Student: What is the target, and how does the starting antibody Fv sit on it?

The target, a protein containing DUF497: MGILGVRYFMPIEFDAVKNAINVAKHGVDFKVVDAFEWDTAVVVEDTRREYGETRLIALGYIGDRLHVLAFTIRDGNIRPISLRKANSREIRRYAEA

The starting design: VH: QVQLVQSGAEVKKPGASVKVSCKASGYTYTILVMNWMRQAPGQGLEWMGWIFLIIGKFKYADKFQGRVTFTLDTSISTAYMELSRLRSDDTAVYYCARNRPSLGALAYWGQGTLVTVSS VL: DVVMTQSPLSLPVTLGQPASISCRSSQSLLDSRGNLLLHWYLQKPGQSPQLLIYKASNRASGVPDRFSGSGSGTDFTLKISRVEAEDVGVYYCMQSLQWPLTFGQGTKLEIK

Here is the predicted structure of the unmutated complex.
């Protein structure tokens, strides 16, 4: 699989209420995180607030479109917090990483 | 600019272990993925594996399984490769390298660390 | 594992003349987005590898336009239109389609 470049799998687990909020807000279902391209992603720690747990932000492709995934890792699972298409500033940031 | 700086050359006896560090500088991002390669004198490049610590994943090339350990300290932007039970054929220059995500290729390489294993 | 085979392994070239290096993969390097995940590196004497060409045909930043890459599926070529003294070193192809990452054996370019 050329898109992934790295052969690994980490299960996705998400809260149905948080997913519904994300769909309403961004039009993106957390299910599509299964196709997120981690091997070419840029990942940073989210330090905008104190969350009580480490939160991460990934810029990475789903299909042909760069996305921004806010998430945490718990019990070996990726837990999406929010998922949306990247804006032009984020696309430039990704290209420069 | 983006730079990977590795620890200095080492001389080891067979049976010992070596731990090579690779510090990233010039980044505004935390290091999350690092690849390790080696190159024996006069030979080609050989991939040893990668670590993607924050998502809890790593992969070692089969040849090194059981002898190599990768770790990552994101607080100081430093990756480590430890190779145990050294043999004379482990003599090589060891490289860390990171992809540039938009290119999909290993674009950032450390300067290399010569490890010499001699009796 | 994807096997990468380079030819020639030794390439003496007259200064100012063209050079061509071939790389063949044991399987297609085309990903599902249409990218060819084949890359070329130059390792100058005493240096670490440096990226020349990514995704078969794209020059990395700062790479002179006398370097060009092409290929399809399993057969790839690096060309240097006019070899300069600074081009001396070992050229490697590398695939990033799947793990393990694998390199060709290297092609040593030298001025004769």
């Amino acid at each position: 699989m050329g898109i992934l470049g790295v052969r690994y799998f980490m299960p996705i687990e998400f809260d149905a209420v948080k997913n519904a909020i994300n769909v309403a807000k961004h039009g993106v279902d957390f299910k599509v995180v299964d196709a997120f391209e981690w091997d070419t992603a840029v990942v940073v720690e989210d330090t905008r607030r104190e969350y009580g747990e480490t939160r991460l932000i990934a810029l990475g492709y789903i299909g042909d479109r760069l996305h921004v995934l806010a998430f945490t890792i718990r019990d070996g699972n990726i837990r999406p917090i929010s998922l949306r298409k990247a804006n032009s500033r984020e696309i430039r940031r990704y290209a420069e990483a | 600019q983006v730079q990977l700086v590795q620890s200095g050359a080492e001389v080891k006896k067979p049976g010992a272990s070596v731990k090579v560090s690779c510090k990233a500088s010039g980044y505004t991002y935390t290091i999350l993925v690092m690849n390790w390669m080696r190159q024996a004198p006069g030979q080609g490049l050989e991939w040893m594996g990668w670590i993607f610590l924050i998502i809890g994943k790593f992969k070692y090339a089969d040849k090194f399984q059981g002898r190599v350990t990768f770790t990552l300290d994101t607080s100081i932007s430093t990756a480590y490769m430890e190779l145990s039970r050294l043999r004379s054929d482990d003599t090589a220059v060891y490289y860390c390298a990171r992809n540039r995500p938009s290119l999909g290729a290993l674009a950032y390489w450390g300067q290399g660390t010569l490890v010499t294993v001699s009796s | 594992d994807v096997v990468m085979t380079q030819s020639p392994l030794s390439l003496p070239v007259t200064l100012g003349q063209p050079a061509s290096i071939s790389c063949r993969s044991s399987q297609s390097l085309l990903d599902s987005r249409g990218n060819l995940l084949l890359h070329w590196y130059l390792q100058k004497p005493g240096q670490s590898p440096q990226l020349l060409i990514y995704k078969a045909s794209n020059r990395a930043s700062g790479v002179p336009d006398r370097f060009s890459g092409s290929g399809s599926g399993t057969d790839f070529t690096l060309k240097i239109s006019r070899v300069e003294a600074e081009d001396v070193g070992v050229y490697y192809c590398m695939q990033s389609l799947q793990w393990p990452l694998t390199f060709g054996q290297g092609t040593k370019l030298e001025i004769k």

Tutor: Structures and binding changes alike come from computer prediction, with nothing measured at the bench. Numbering is sequential along each chain; binder residues are marked heavy or light, and unmarked ones are the target's.

The heavy loops cover a largely hydrophobic surface including Met10, Trp38, Val42, Val43 and Ile73, with CDR-H3 reaching the helix at Tyr94. Light Arg33 forms a salt bridge with Glu37.

Student: Does phenylalanine in place of heavy Ile31, with tyrosine in place of light Trp99, strengthen the hold?

Tutor: Yes, predicted binding strengthens, making this the running best. Light Tyr99 hydrogen-bonds to Asp39, where tryptophan had no lasting contact. Neither residue at heavy 31 engages steadily, but the binder shifts, so either replacement may contribute.

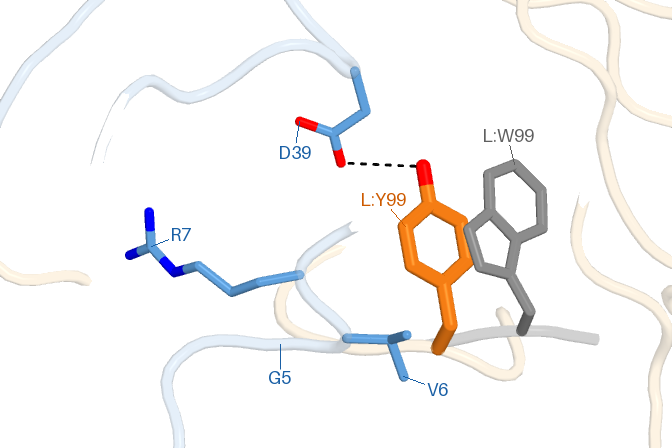
Tyrosine in place of light Trp99 near Arg7 and Asp39, with the old side chain gray, the new orange and the target blue. Here and below, any dashes link polar atoms that lie close in one sampled model; only those that persist from model to model count as bonds in the text.

Student: Characterise the outcome of tyrosine, histidine and tyrosine in place of heavy Leu32, Val33 and Pro101, respectively.

Tutor: Impaired binding is predicted. Heavy His33 gains hydrogen bonds to the Trp38 and Asp39 backbone, but heavy Tyr101 loses proline's backbone bond to Tyr94.

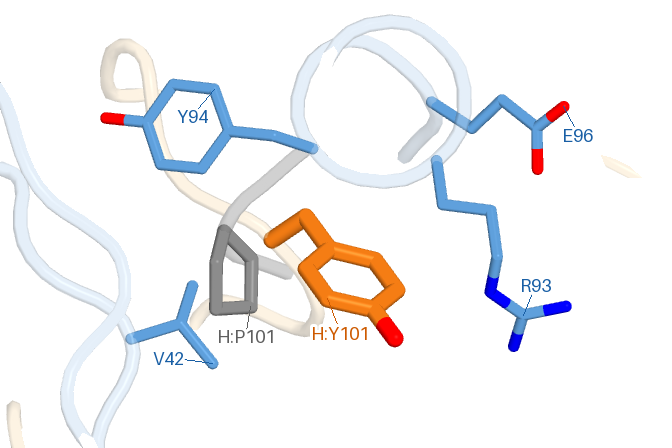
Tyrosine in place of heavy Pro101 near Val42, Arg93 and Tyr94, with the old binder overlaid on the new pose.

Student: True or false: aspartate and asparagine in place of heavy Tyr29 and Ser102, with leucine in place of light Pro100, cost binding.

Tutor: True, with a large predicted loss. Heavy Ser102 normally hydrogen-bonds to Ala95, but this mutant cannot be placed reliably, so contacts offer no explanation.

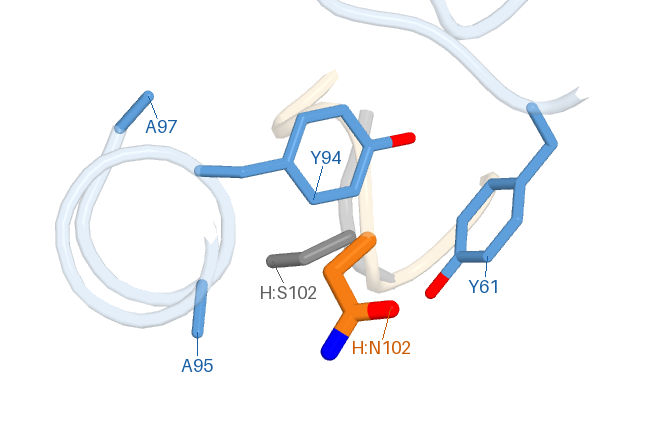
Asparagine in place of heavy Ser102 near Tyr94 and Ala95.

Student: Do phenylalanine, methionine and alanine in place of heavy Val33, Asn99 and Ser102 improve affinity?

Tutor: Yes, computed affinity improves, and all three join the running best. Heavy Phe33, in CDR-H1, reaches Met10 and Trp38 as well as valine's partner Asp39. The added hydrophobic contact plausibly outweighs the hydrogen bonds to Asp39 and Ala95 that the other replacements surrender.

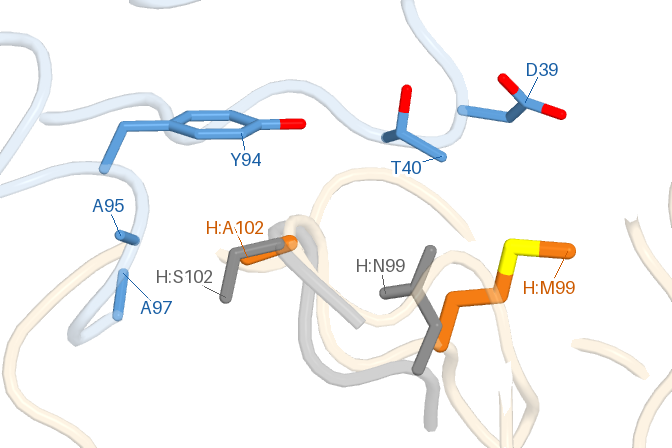
Alanine and methionine in place of heavy Ser102 and Asn99 near Asp39, Thr40, Tyr94 and Ala95.

Student: Would I regret ordering lysine in place of heavy Pro101 with phenylalanine in place of light Tyr99?

Tutor: Probably; predicted binding gets far worse. No trustworthy pose emerges, though the replacements remove a ring nestled against Val42 and Tyr94 and a hydroxyl suited to Asp39.

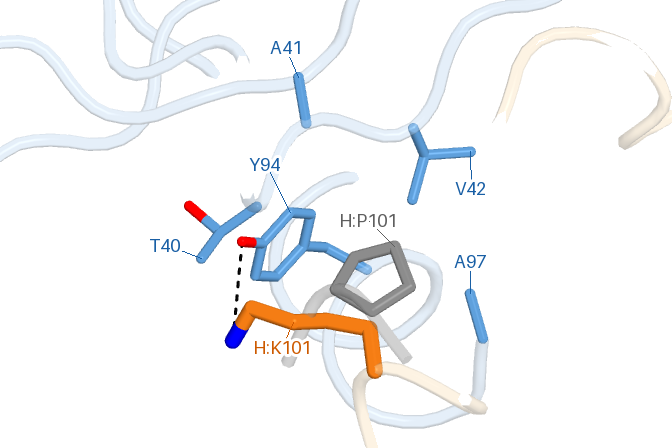
Lysine in place of heavy Pro101 near Thr40, Val42 and Tyr94.

Student: Do tryptophan and isoleucine in place of heavy Leu32 and Ala102 push affinity up or down?

Tutor: Down, as modelled. Isoleucine keeps alanine's helix contacts, but tryptophan loses leucine's hold on Trp38 and Val43, perhaps because it is too bulky.

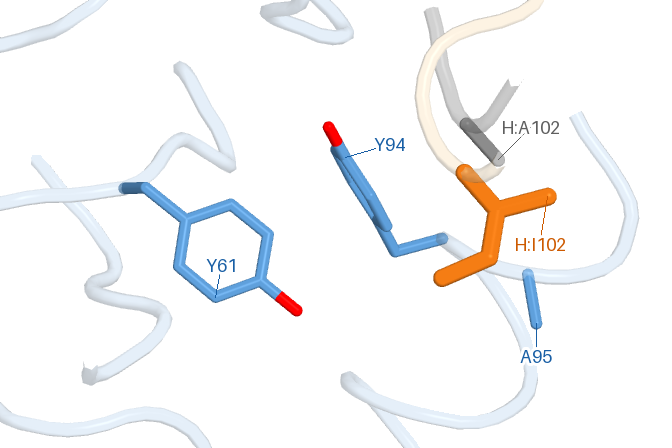
Isoleucine in place of heavy Ala102 near Tyr61, Tyr94 and Ala95.

Student: Do glycine and leucine in place of heavy Phe33 and Ile55, with phenylalanine in place of light Leu97, tighten the grip?

Tutor: No, predicted binding weakens. Glycine has no side chain to cover Met10 and Trp38, heavy Leu55 trades Ile73 for Trp38, and light Phe97 drops a backbone bond to Arg7.

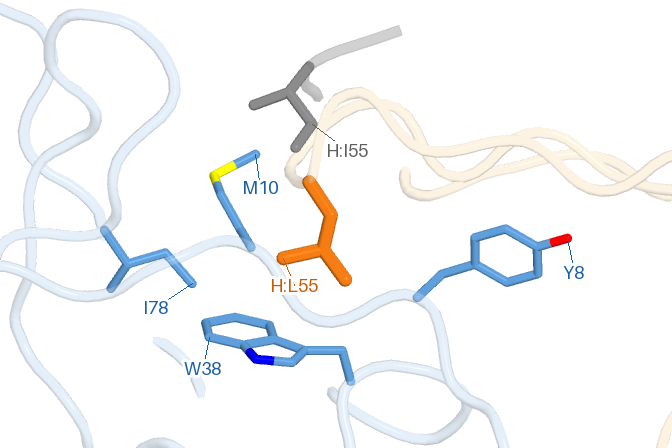
Leucine in place of heavy Ile55 near Met10 and Trp38, with the old binder overlaid on the new pose.

Student: How would you characterise tyrosine and isoleucine in place of heavy Trp50 and Phe52?

Tutor: Modelled binding is impaired. The original CDR-H2 rings together cover Tyr8, Met10 and Trp38. Their smaller successors only graze Trp38 or Asp39, apparently leaving that patch underfilled.

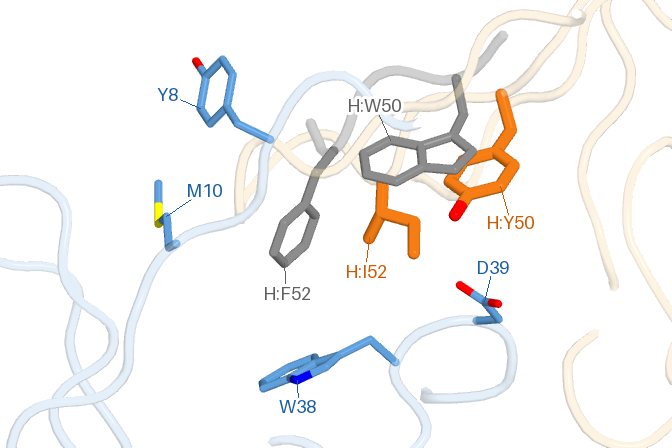
Tyrosine and isoleucine in place of heavy Trp50 and Phe52 near Tyr8, Met10 and Trp38.

Student: True or false: tryptophan and valine in place of heavy Tyr29 and Phe33 sacrifice some binding.

Tutor: True, the prediction shows a loss. Tryptophan extends beyond Val42 to Val44, Arg93 and Ala97, but valine relinquishes Met10 and Trp38, which seem to matter more.

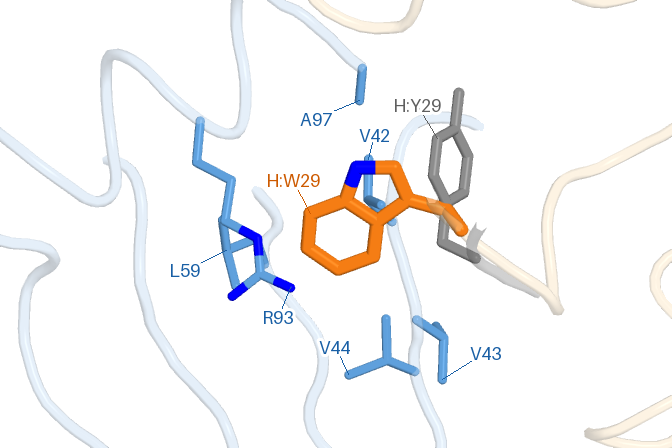
Tryptophan in place of heavy Tyr29 near Val42, Val44, Arg93 and Ala97.

Student: Does affinity improve with phenylalanine and aspartate in place of light Arg33 and Ser96?

Tutor: No, predicted affinity drops sharply. Phenylalanine lies against Glu37 but cannot reproduce arginine's salt bridge or its hydrogen bond to Gly63. Aspartate meets Ile3 and loses a backbone bond to Arg7.

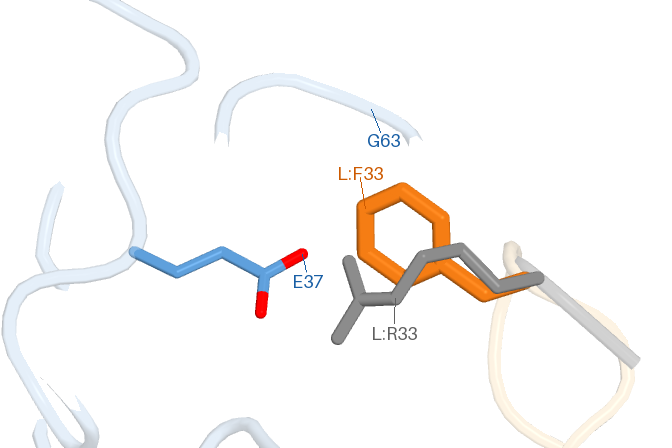
Phenylalanine in place of light Arg33 near Glu37 and Gly63, with the old binder overlaid on the new pose.

Student: Would I regret arginine and aspartate in place of heavy Tyr29 and Ile55?

Tutor: Probably; much worse binding is expected. Packing against Val42 and Ile73 gives way to glancing contacts, suggesting that charges suit these nonpolar strand residues poorly.

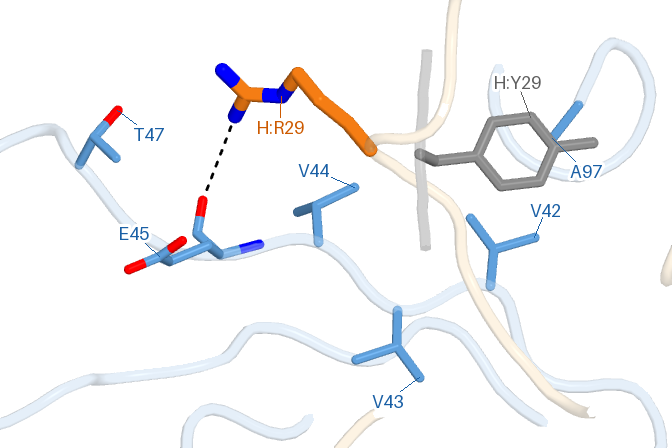
Arginine in place of heavy Tyr29 near Val42, Val44 and Glu45.

Student: Which way does affinity go with asparagine and valine in place of heavy Leu32 and Phe33?

Tutor: Down, by prediction. Both positions let go of Trp38, asparagine also loses Val43, and valine falls short of Met10. Less hydrophobic cover is the likely cause.

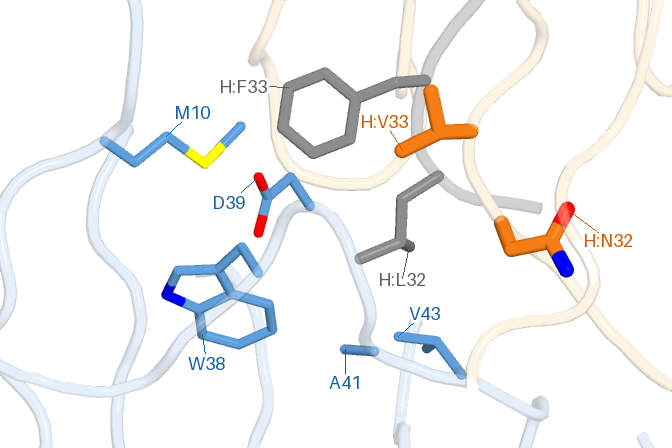
Asparagine and valine in place of heavy Leu32 and Phe33 near Met10, Trp38 and Val43.

Student: Do glutamine and tyrosine in place of heavy Lys59 and Met99, with glutamate in place of light Tyr99, strengthen binding?

Tutor: No, computed binding is far weaker. The heavy positions make little contact before or after. Light Glu99 bonds to the Leu4 backbone instead of Asp39, whose like charge may repel it.

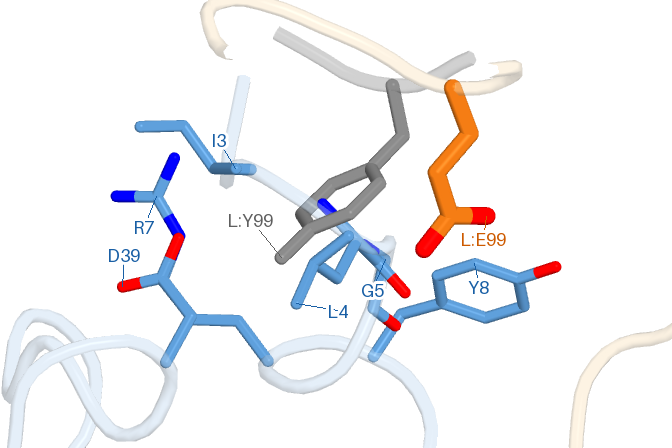
Glutamate in place of light Tyr99 near Leu4, Arg7 and Asp39.

Student: Characterise alanine in place of heavy Pro101 with arginine in place of light Tyr99.

Tutor: Binding is predicted to be severely impaired. Arginine forms a salt bridge with Asp39 but lacks tyrosine's packing, while alanine loses Ala41 and Val42. Charge pairing apparently cannot make up for fit.

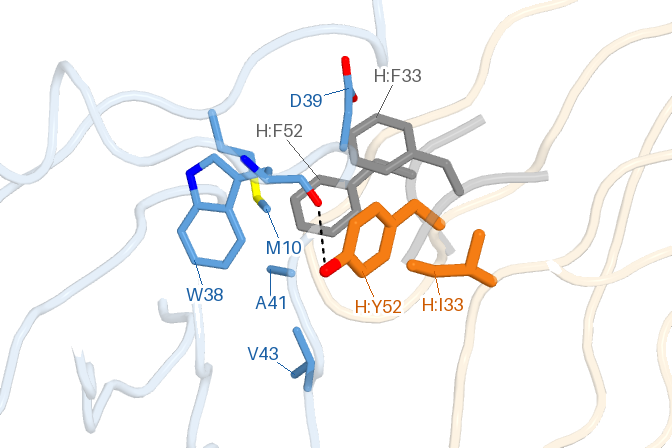
Tyrosine and isoleucine in place of heavy Phe52 and Phe33 near Met10, Trp38 and Asp39.

Student: True or false: isoleucine and tyrosine in place of heavy Phe33 and Phe52 cost binding.

Tutor: True, modelled binding falls. Tyrosine gains a hydrogen bond to the Trp38 backbone, but isoleucine makes no lasting contact, and both positions lose Met10.

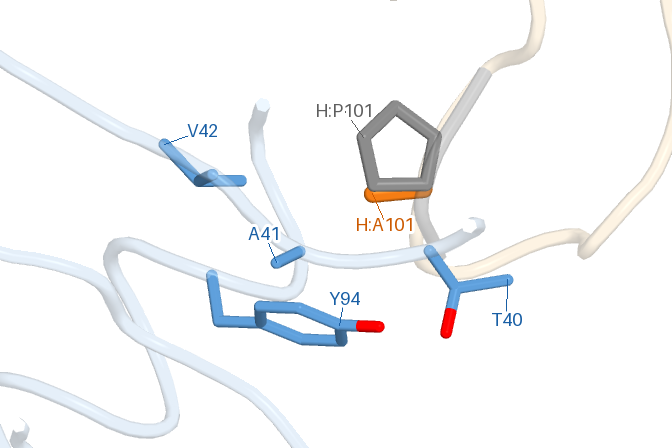
Alanine in place of heavy Pro101 near Thr40, Val42 and Tyr94.

Student: Does threonine in place of heavy Gly104, with glutamate in place of light Ser96, improve affinity?

Tutor: No, predicted affinity is about steady, so neither is kept. Threonine skims Thr40 as glycine does, and glutamate gives up the backbone bond to Arg7, suggesting that bond is dispensable.

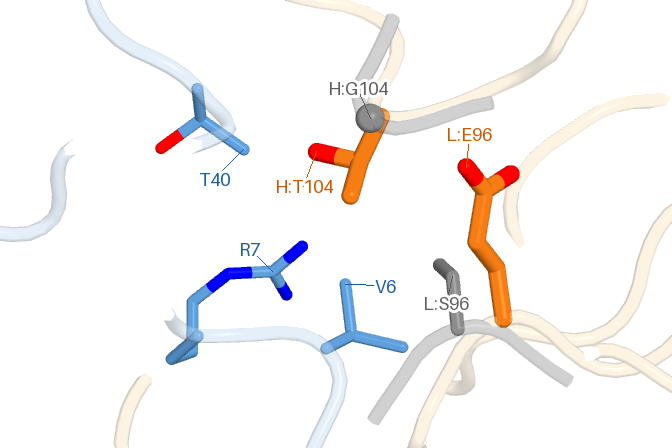
Glutamate in place of light Ser96 and threonine in place of heavy Gly104 near Val6, Arg7 and Thr40.

Student: Would I regret ordering tyrosine in place of heavy Leu103 with serine in place of light Leu36?

Tutor: No, predicted binding improves, and this mutant becomes the running best. Neither position touches the target steadily before or after. Heavy Leu32 picks up Ala41 and heavy Pro101 trades Ala41 for Ala97, but contacts don't clearly explain the gain.

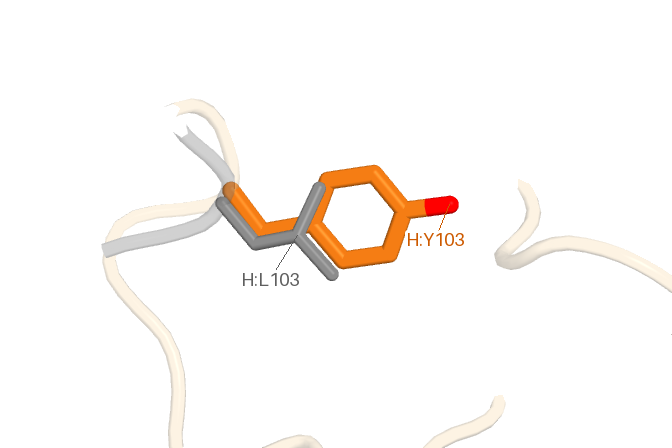
Tyrosine in place of heavy Leu103, with no target residue near enough to draw.

Student: Does lysine in place of heavy Phe33, with phenylalanine in place of light Tyr99, push affinity up or down?

Tutor: Down, as computed. Lysine bonds to the Asp39 backbone but abandons Met10 and Trp38. Phenylalanine still rests against Asp39, without a hydroxyl to bond with it.

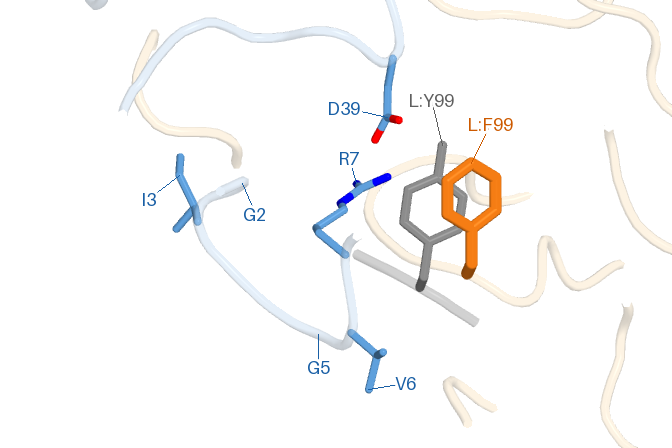
Phenylalanine in place of light Tyr99 near Arg7 and Asp39.

Student: Which design is best overall?

Tutor: The one carrying heavy Phe31, Phe33, Met99, Ala102 and Tyr103, plus light Ser36 and Tyr99. Its predicted binding is far better than the start's, with moderate confidence in the interface.

The final design: VH: QVQLVQSGAEVKKPGASVKVSCKASGYTYTFLFMNWMRQAPGQGLEWMGWIFLIIGKFKYADKFQGRVTFTLDTSISTAYMELSRLRSDDTAVYYCARMRPAYGALAYWGQGTLVTVSS VL: DVVMTQSPLSLPVTLGQPASISCRSSQSLLDSRGNSLLHWYLQKPGQSPQLLIYKASNRASGVPDRFSGSGSGTDFTLKISRVEAEDVGVYYCMQSLQYPLTFGQGTKLEIK

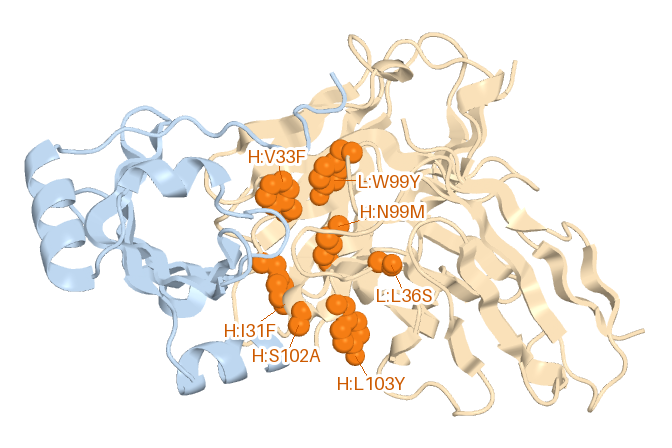
The final complex, with the target pale blue, the binder pale orange and side chains that differ from the start as orange spheres.

Student: What does this target want from a binder?

Tutor: Replacements always come in groups here, so individual roles are inferred. The predictions favor phenylalanines at heavy 33 and 52 over Met10 and Trp38, leucine at heavy 32 beside Val43, isoleucines at heavy 54 and 55 against Ile73, and proline at heavy 101 against Val42 and Tyr94. For the acidic loop, they favor light Arg33 pairing with Glu37 and light Tyr99 offering Asp39 both ring and hydroxyl.

They argue against shrinking the central aromatics, putting charges on the hydrophobic surface, removing light Arg33's charge, or trading close packing for an extra polar bond.